Interviewer: The target is a winged helix-turn-helix domain-containing protein from Vibrio, and the binder is a 79-residue minibinder.
Target sequence: MNLLEKAKSEQCNIAIADLTYNPMDKTLHSKQGEISLEPRNLALLEILLTNVGNPTSIEEFIESVWESQYISKNVVTNRISLLRNLFREHSEEADPSKIIITYPKRGYYIPESGVQLVAKTSDSNKAPQAVNKKVEKSKQRCAIFPGV
Starting binder: QDLPYRLKEEYKREYGNTDIEGMYDYMRKRGVSMKEFIRFFYREMKDHPDYRDIMESVYDHLKKKEGLDISFEDFFRQQ

Structure prediction before any mutation:
């Protein structure tokens, strides 16, 4: 089960650097609020989140995102650049080229170290409470919050 | 009767797809100008949901093959 499927199954968000993706309603958020994401860029992001740690080739992006056989490689690379700029604009902590990594000749990926599952109700992780591992909702289980 | 359309159908029948690079080369060798190719794509794709991405792909190929001097935004607005 990939990260995106696991997040949906457990009703969790996905932290990507200091941004948060909600896969249930397909919204991306910073500390300042929701970030507008064009549907094709959203589709690219979801493929990256499906294949965390594994490069997705440009050809695979084209086959997965567009119905048209007319889409060039440059359209894909431009949209990857737009995603990187979105992180550059809205994230305080990360070099965008380290959030979405180019693997030469293989494609693009988000590294496993760059993502975490987080609970939807954890808006107060700036002041994290002590984690009680015995307290757990039956169907919702997310990654442990960064910090203690 | 429309030469670009007929050649597109021939290319598709021959090669089983309609990739921009191959189709452009096929049509150019058979008397279709670059301008006629662009207007053909505009006519055929203007109502497609991915029209802008498709025309960007056409632009990218033409820029590589023919050395276009204009930006994609200027190219796109002229259509």
């Amino acid at each position: 089960m990939n990260l995106l499927e696991k997040a949906k199954s457990e009703q969790c968000n996905i932290a990507i650097a200091d941004l948060t993706y909600n896969p249930m309603d397909k919204t991306l958020h910073s500390k300042q609020g929701e970030i507008s994401l064009e549907p094709r860029n959203l589709a690219l992001l979801e493929i990256l989140l499906t294949n965390v740690g594994n490069p997705t080739s440009i050809e695979e992006f084209i086959e997965s995102v567009w119905e048209s056989q007319y889409i060039s490689k440059n359209v894909v690379t431009n949209r990857i650049s737009l995603l990187r700029n979105l992180f550059r604009e809205h994230s305080e902590e990360a070099d965008p080229s380290k959030i979405i990594i180019t693997y030469p000749k293989r494609g693009y990926y988000i590294p496993e170290s760059g993502v975490q599952l987080v609970a939807k109700t954890s808006d107060s992780n700036k002041a994290p409470q002590a984690v009680n591992k015995k307290v757990e909702k039956s169907k919702q289980r997310c990654a442990i919050f960064p910090g203690v | 009767q429309d030469l670009p359309y007929r050649l597109k159908e021939e290319y598709k029948r021959e090669y089983g797809n309609t990739d921009i690079e191959g189709m452009y080369d096929y049509m150019r060798k058979r008397g279709v100008s670059m301008k006629e190719f662009i207007r053909f794509f505009y006519r055929e794709m203007k109502d497609h949901p991915d029209y802008r991405d498709i025309m960007e792909s056409v632009y990218d190929h033409l820029k590589k093959k023919e050395g276009l001097d204009i930006s994609f935004e200027d190219f796109f607005r002229q259509q």
What kind of protein is the target, and where does the binder sit?

Designer: Winged helix-turn-helix domains are best known for binding DNA. The binder's site combines a target loop, W66 to S72, with the helix residues R40, N74, V75, N78 and R79. Structures and outcomes here are all computed, not measured: a model predicts each interface and scores it, and whether any design really binds is unknown.

Interviewer: What does the starting binder place there?

Designer: Two groups of side chains. T18, I20, M23, F41, M45 and I54 gather around the target's Y70. D50, D53, E56, S57 and D60 form a more polar edge, facing the target's two arginines, its W66 and the residues from Y70 to N78. This starting binder is the first parent.

Interviewer: Begin with D50E. Binder residue 50 is in a loop, and the substitution keeps the negative charge but lengthens the side chain. How does it fare?

Designer: It is predicted to impair binding, so the parent stays. D50 forms a salt bridge with the target's R40 and lies against W66. For E50 the model offers no placement it trusts, so the new contacts are unknown. The charge is unchanged, so the extra length may be what fits poorly.

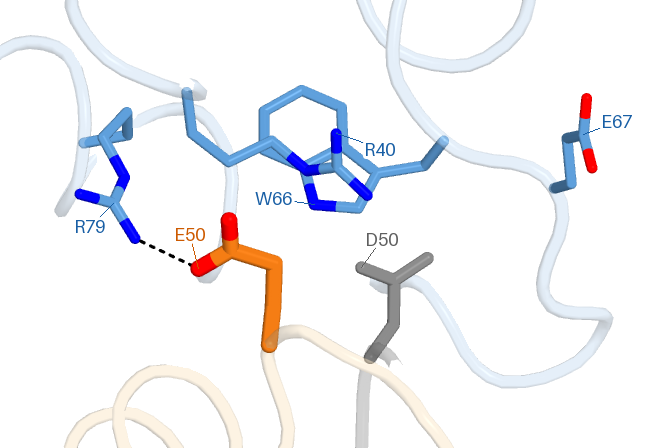
D50E in close-up, with the old side chain in gray, the new one in orange and the target's residues, including R40 and W66, in blue. Dashes in these pictures mark polar contacts in a single prediction; the description keeps to bonds found in a majority of the models.

Interviewer: And D50R, which reverses the charge at the same position?

Designer: That design is inferior by the score, and the parent is kept. The aspartate's partner, R40 of the target, is positively charged. An arginine at 50 would probably repel it where the parent attracts it. Here too, the variant's pose is too uncertain to read contacts from.

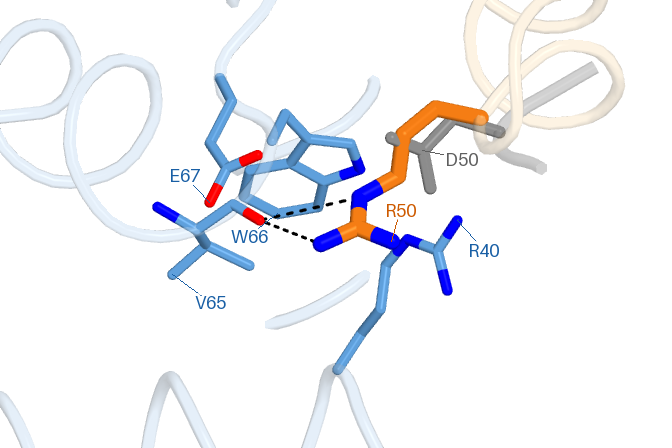
D50R in close-up, with the target's R40, W66 and E67 among the residues drawn.

Interviewer: Next is E56Q, on the binder's helix 4. Glutamine is about the same size as glutamate but carries no charge. What happens?

Designer: The substitution is expected to reduce affinity, and it is not carried forward. In the parent, E56 rests on the target's V75 and hydrogen-bonds to N78. Glutamine could in principle do both, and its modelled position is unreliable, so the contacts don't explain the loss.

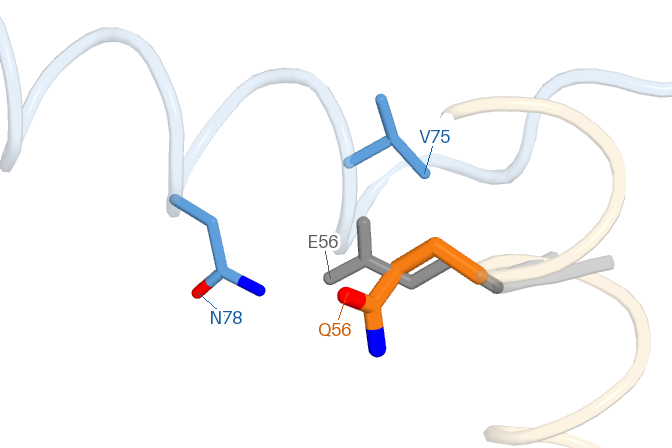
E56Q in close-up, beside the target's V75 and N78.

Interviewer: One helical turn further along is S57. What does S57Q do, with its longer but still polar side chain?

Designer: It is inferior by the score, so serine remains. S57 hydrogen-bonds to the backbone of the target's Y70 and S72 and to S72 itself, and it sits snugly against I71 and S72. Glutamine is also polar, so its bulk is the likelier problem. That is an inference, since the variant has no dependable pose.

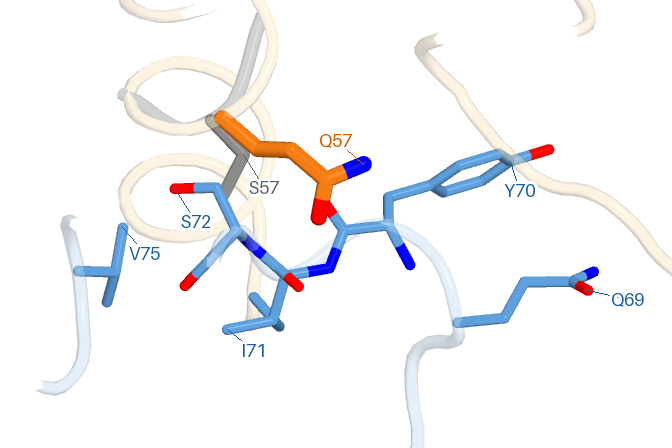
S57Q laid onto the earlier design's pose, near the target's Y70, I71 and S72.

Interviewer: D53N, also on helix 4, swaps an acid for its neutral counterpart. Does the charge matter?

Designer: It seems to: the design is predicted to impair binding, and the parent is unchanged. D53 forms a salt bridge with the target's R79, hydrogen-bonds to W66 and touches W66 and V75. Asparagine is nearly the same size but cannot form a salt bridge, which probably counts against it. The model does not settle on a pose for N53.

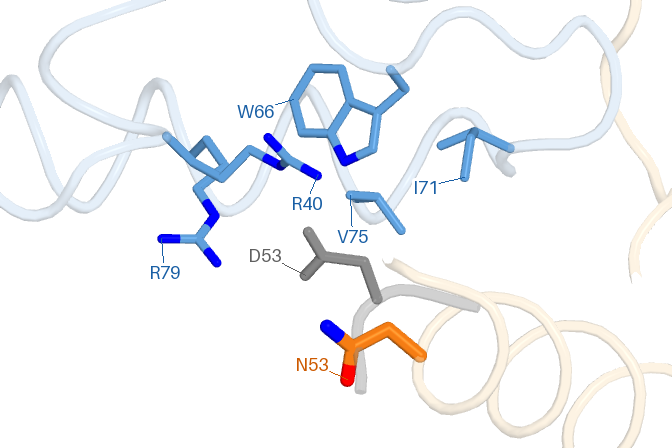
D53N in close-up, with the target's W66, V75 and R79 among the residues drawn.

Interviewer: Back to position 57 for S57I, which puts a greasy, branched side chain in place of the small polar one. Better or worse?

Designer: Worse: this design is expected to reduce affinity, and S57 stays. Isoleucine's side chain cannot hydrogen-bond, so the serine's links to the target's Y70 and S72 should be lost. It is also larger, as glutamine was. Its own contacts can't be read with any confidence.

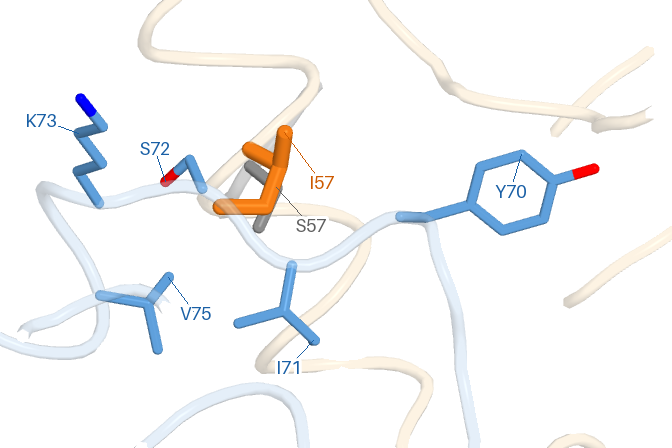
S57I laid onto the earlier design's pose, near the target's Y70, I71 and S72.

Interviewer: D60N sits further down helix 4 and again removes a negative charge. What is the result?

Designer: It is inferior by the score and is dropped. D60 hydrogen-bonds to the target's S72 and lies against N74. Asparagine could hydrogen-bond as well, and the prediction gives it no clear position, so the reason stays open.

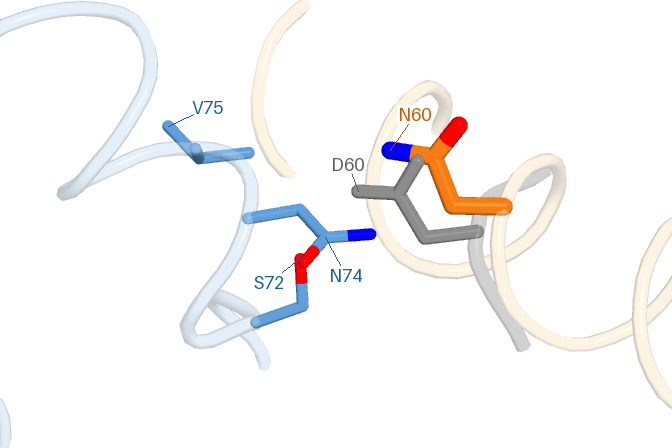
D60N in close-up, beside the target's S72 and N74.

Interviewer: Now M45Q, on helix 3. It replaces a flexible, nonpolar side chain with a polar one next to the target's Y70. How does that turn out?

Designer: The design is superior by the score, and M45Q becomes part of the new parent. The contacts say little about why: M45 lies against Y70 and so does Q45, with no new hydrogen bond at this stage. What they do show is that a polar side chain is tolerated beside that tyrosine.

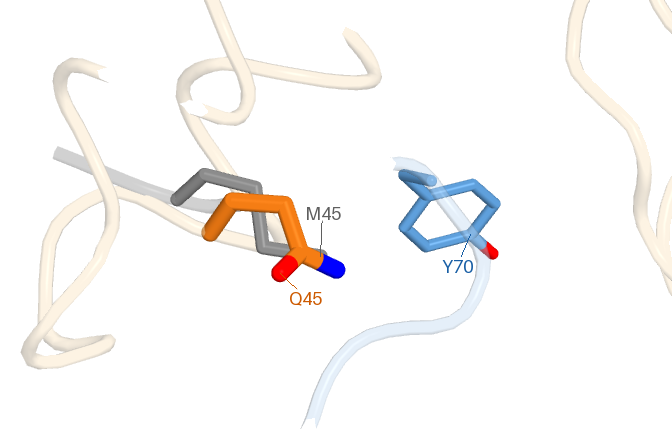
M45Q in close-up, against the target's Y70.

Interviewer: With Q45 in the parent, D50E is tried again. Does the new background change the answer?

Designer: No. It is predicted to impair binding, this time by a wide margin, and D50 is retained. The aspartate still has its salt bridge with the target's R40 and its contact with W66. The longer acid again lacks a trustworthy pose, which is consistent with a poor fit for length.

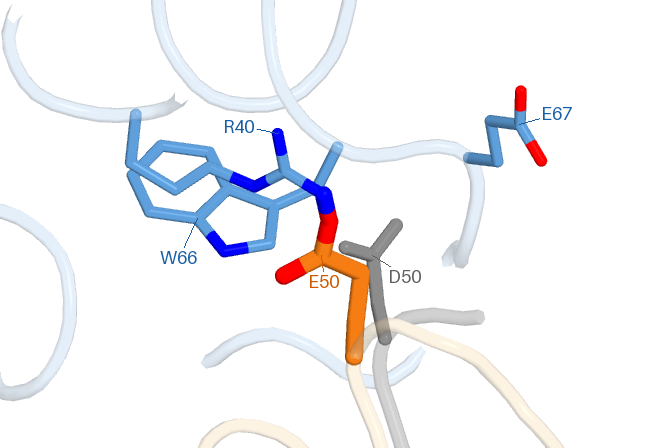
D50E in the Q45 background, with the target's R40, W66 and E67.

Interviewer: D60N returns in this background too. What does the model say now?

Designer: It is still expected to reduce affinity, and the parent stands. In this parent, D60 hydrogen-bonds to both S72 and N74 of the target. N60 keeps only a marginal contact with N74, and the hydrogen bonds are gone. Why an asparagine should lose them is not clear from the contacts.

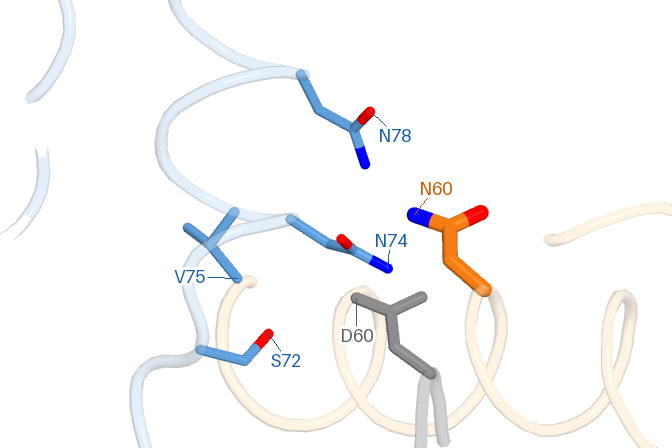
D60N in the Q45 background, with the target's S72 and N74 among the residues drawn.

Interviewer: D53S shortens the side chain at 53 and removes its charge. What does that do?

Designer: It is far inferior by the score, so D53 remains. Serine is polar but uncharged, so it cannot replace the salt bridge with the target's R79. It is also smaller, leaving less to cover W66 and V75. As with asparagine here, the likely common fault is the missing charge, though S53 has no firm modelled position.

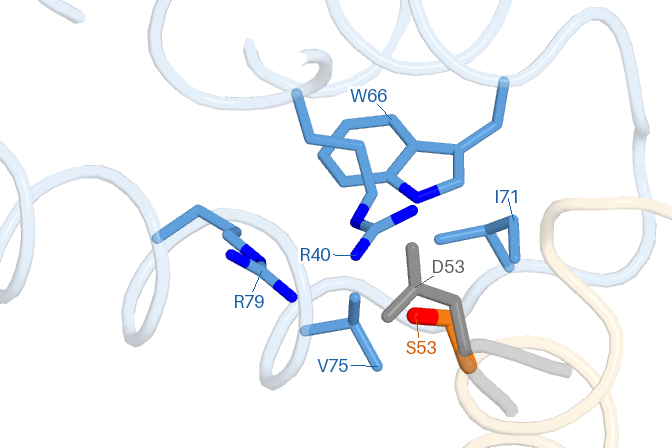
D53S in close-up, near the target's W66, V75 and R79.

Interviewer: I20K, on helix 2, puts a positive charge where a nonpolar side chain meets the target's Y70. Outcome?

Designer: The substitution is predicted to impair binding severely, and it is rejected. I20's one listed contact is with the ring of Y70. A charged lysine is probably a poor replacement for a greasy side chain there, though its pose is not resolved well enough to show where it goes.

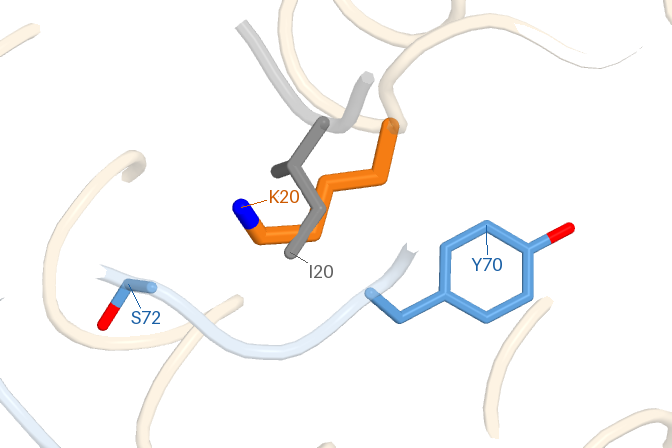
I20K in close-up, near the target's Y70 and S72.

Interviewer: I54V, on helix 4, is a subtle one. It trims a single carbon from a side chain touching the target's S68 and Y70. Does so small a change register?

Designer: Strongly. It is expected to enhance affinity by a large margin, and V54 joins Q45 in the new parent. V54 keeps the contact with Y70 but gives up the one with S68. Elsewhere, three hydrogen bonds appear in the model: K12 to Q69, T18 to the backbone of Q69, and Q45 to S68. The smaller side chain may let the interface settle better, but that is only an inference.

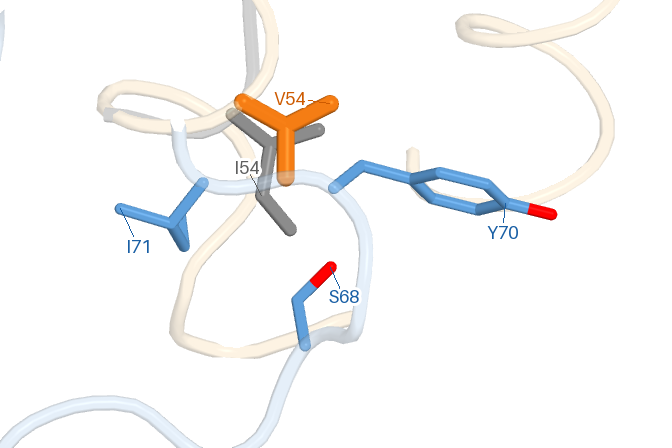
I54V in close-up, with the target's S68, Y70 and I71.

Interviewer: D50E now meets this third parent. What is the verdict?

Designer: Far inferior by the score, so aspartate stays again. D50 has more to lose here: besides the salt bridge with the target's R40, it hydrogen-bonds to the backbone of E67 and S68 and touches W66 and S68. The glutamate has no reliable pose. Across three parents, the extra length looks like the liability.

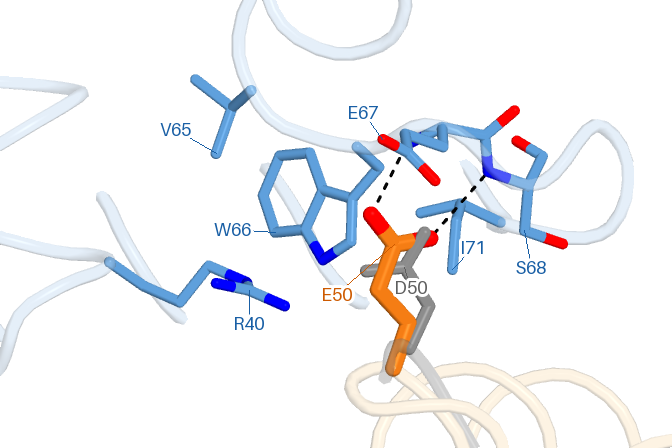
D50E in the Q45 and V54 background, with the target's R40, W66, E67 and S68 among the residues drawn.

Interviewer: D50Y takes another route, offering a large aromatic ring to the target's W66. Can it make up for the lost charge?

Designer: Not by this prediction, which has it impairing binding badly; the parent holds. Y50 does lie against the target's R40 and W66, but the salt bridge and the hydrogen bonds to the backbone of E67 and S68 disappear. H48 gains a hydrogen bond to the backbone of W66 but no longer touches E67. D53 loses its salt bridge with R79, and E56 its hydrogen bond to N78. Ring contact seems a poor trade for the acid.

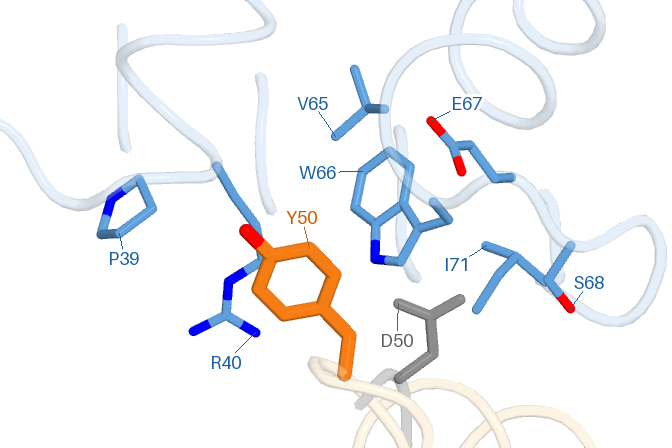
D50Y in close-up, with the target's R40, W66, E67 and S68 among the residues drawn.

Interviewer: T18I, in a binder loop, exchanges a small polar side chain for a nonpolar one beside the target's Q69 and Y70. How does it score?

Designer: Far below the parent, so T18 is kept. I18 still touches Q69 and Y70, but it cannot make the threonine's hydrogen bond to the backbone of Q69, a likely part of the cost. The hydrogen bonds from K12 to Q69 and from Q45 to S68 vanish as well, while the backbone of P49 gains one to R40.

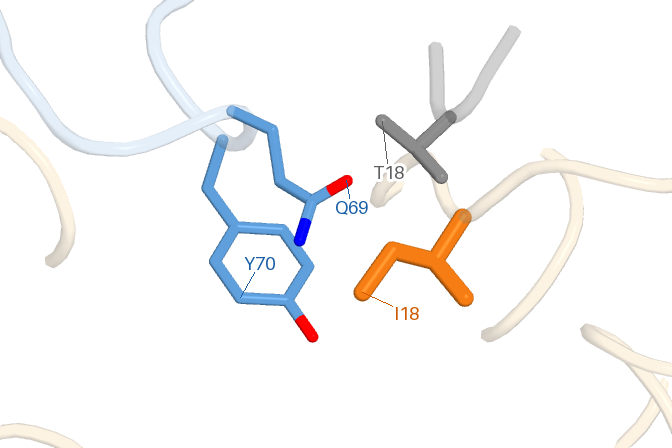
T18I in close-up, beside the target's Q69 and Y70.

Interviewer: And F41L, on helix 3, where an aromatic ring facing the target's Y70 becomes a smaller aliphatic side chain?

Designer: It is expected to reduce affinity greatly, and F41 stays. L41 still reaches Y70, so contact alone is not enough; the lost aromatic ring is the probable reason. Around it, T18 gains a hydrogen bond to Q69 while K12 loses its own.

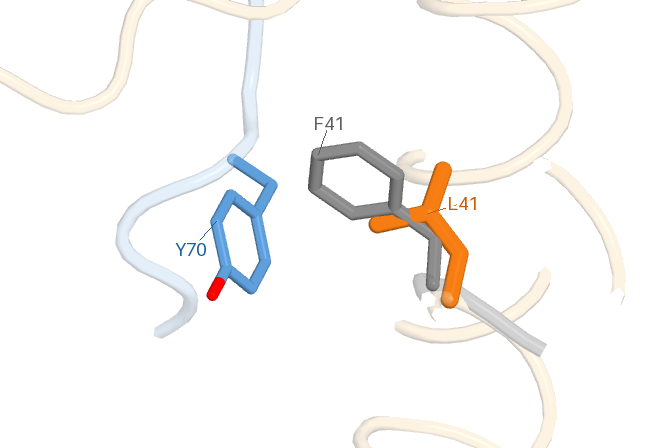
F41L in close-up, against the target's Y70.

Interviewer: Which design stands as the overall best?

Designer: The one carrying M45Q and I54V, predicted to be far better than the starting binder.
Final binder: QDLPYRLKEEYKREYGNTDIEGMYDYMRKRGVSMKEFIRFFYREQKDHPDYRDVMESVYDHLKKKEGLDISFEDFFRQQ
Its modelled interface is confident. D53 now forms salt bridges with both R40 and R79 of the target, and E44 hydrogen-bonds to Y70.

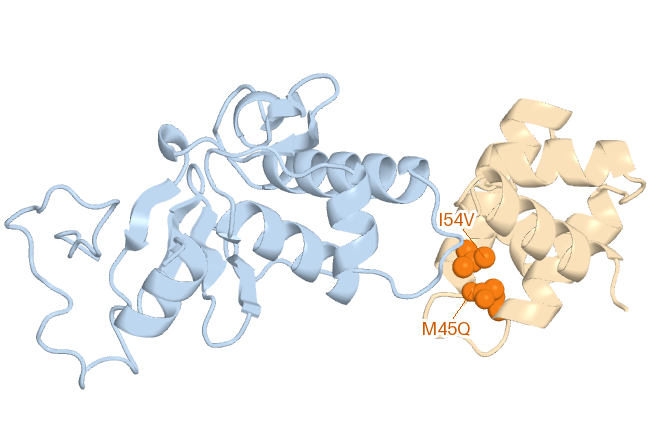
The whole final complex, with the target in pale blue, the binder in pale orange and the side chains that differ from the start as orange spheres.

Interviewer: So what does this target want from a binder?

Designer: The predictions favor a nonpolar, partly aromatic pocket around the target's Y70. They prefer phenylalanine to leucine at 41, isoleucine to lysine at 20, and valine to isoleucine at 54, the last tested only with Q45 already present. Glutamine beats methionine at 45, so the pocket's rim can accept a polar group.

Next to it, the target's R40 and R79 call for acids. Position 50 favors aspartate over glutamate, arginine and tyrosine, so both charge and short length appear to matter. Position 53 favors aspartate over asparagine and serine. E56 and D60 also outscore their neutral counterparts, for reasons the contacts leave open.

Where the binder meets the target's backbone, small polar side chains do best: serine at 57 over glutamine and isoleucine, and threonine at 18 over isoleucine. What to avoid, then, is positive charge near R40 or Y70, bulk at 57, and giving up a hydrogen bond or salt bridge for mere surface contact.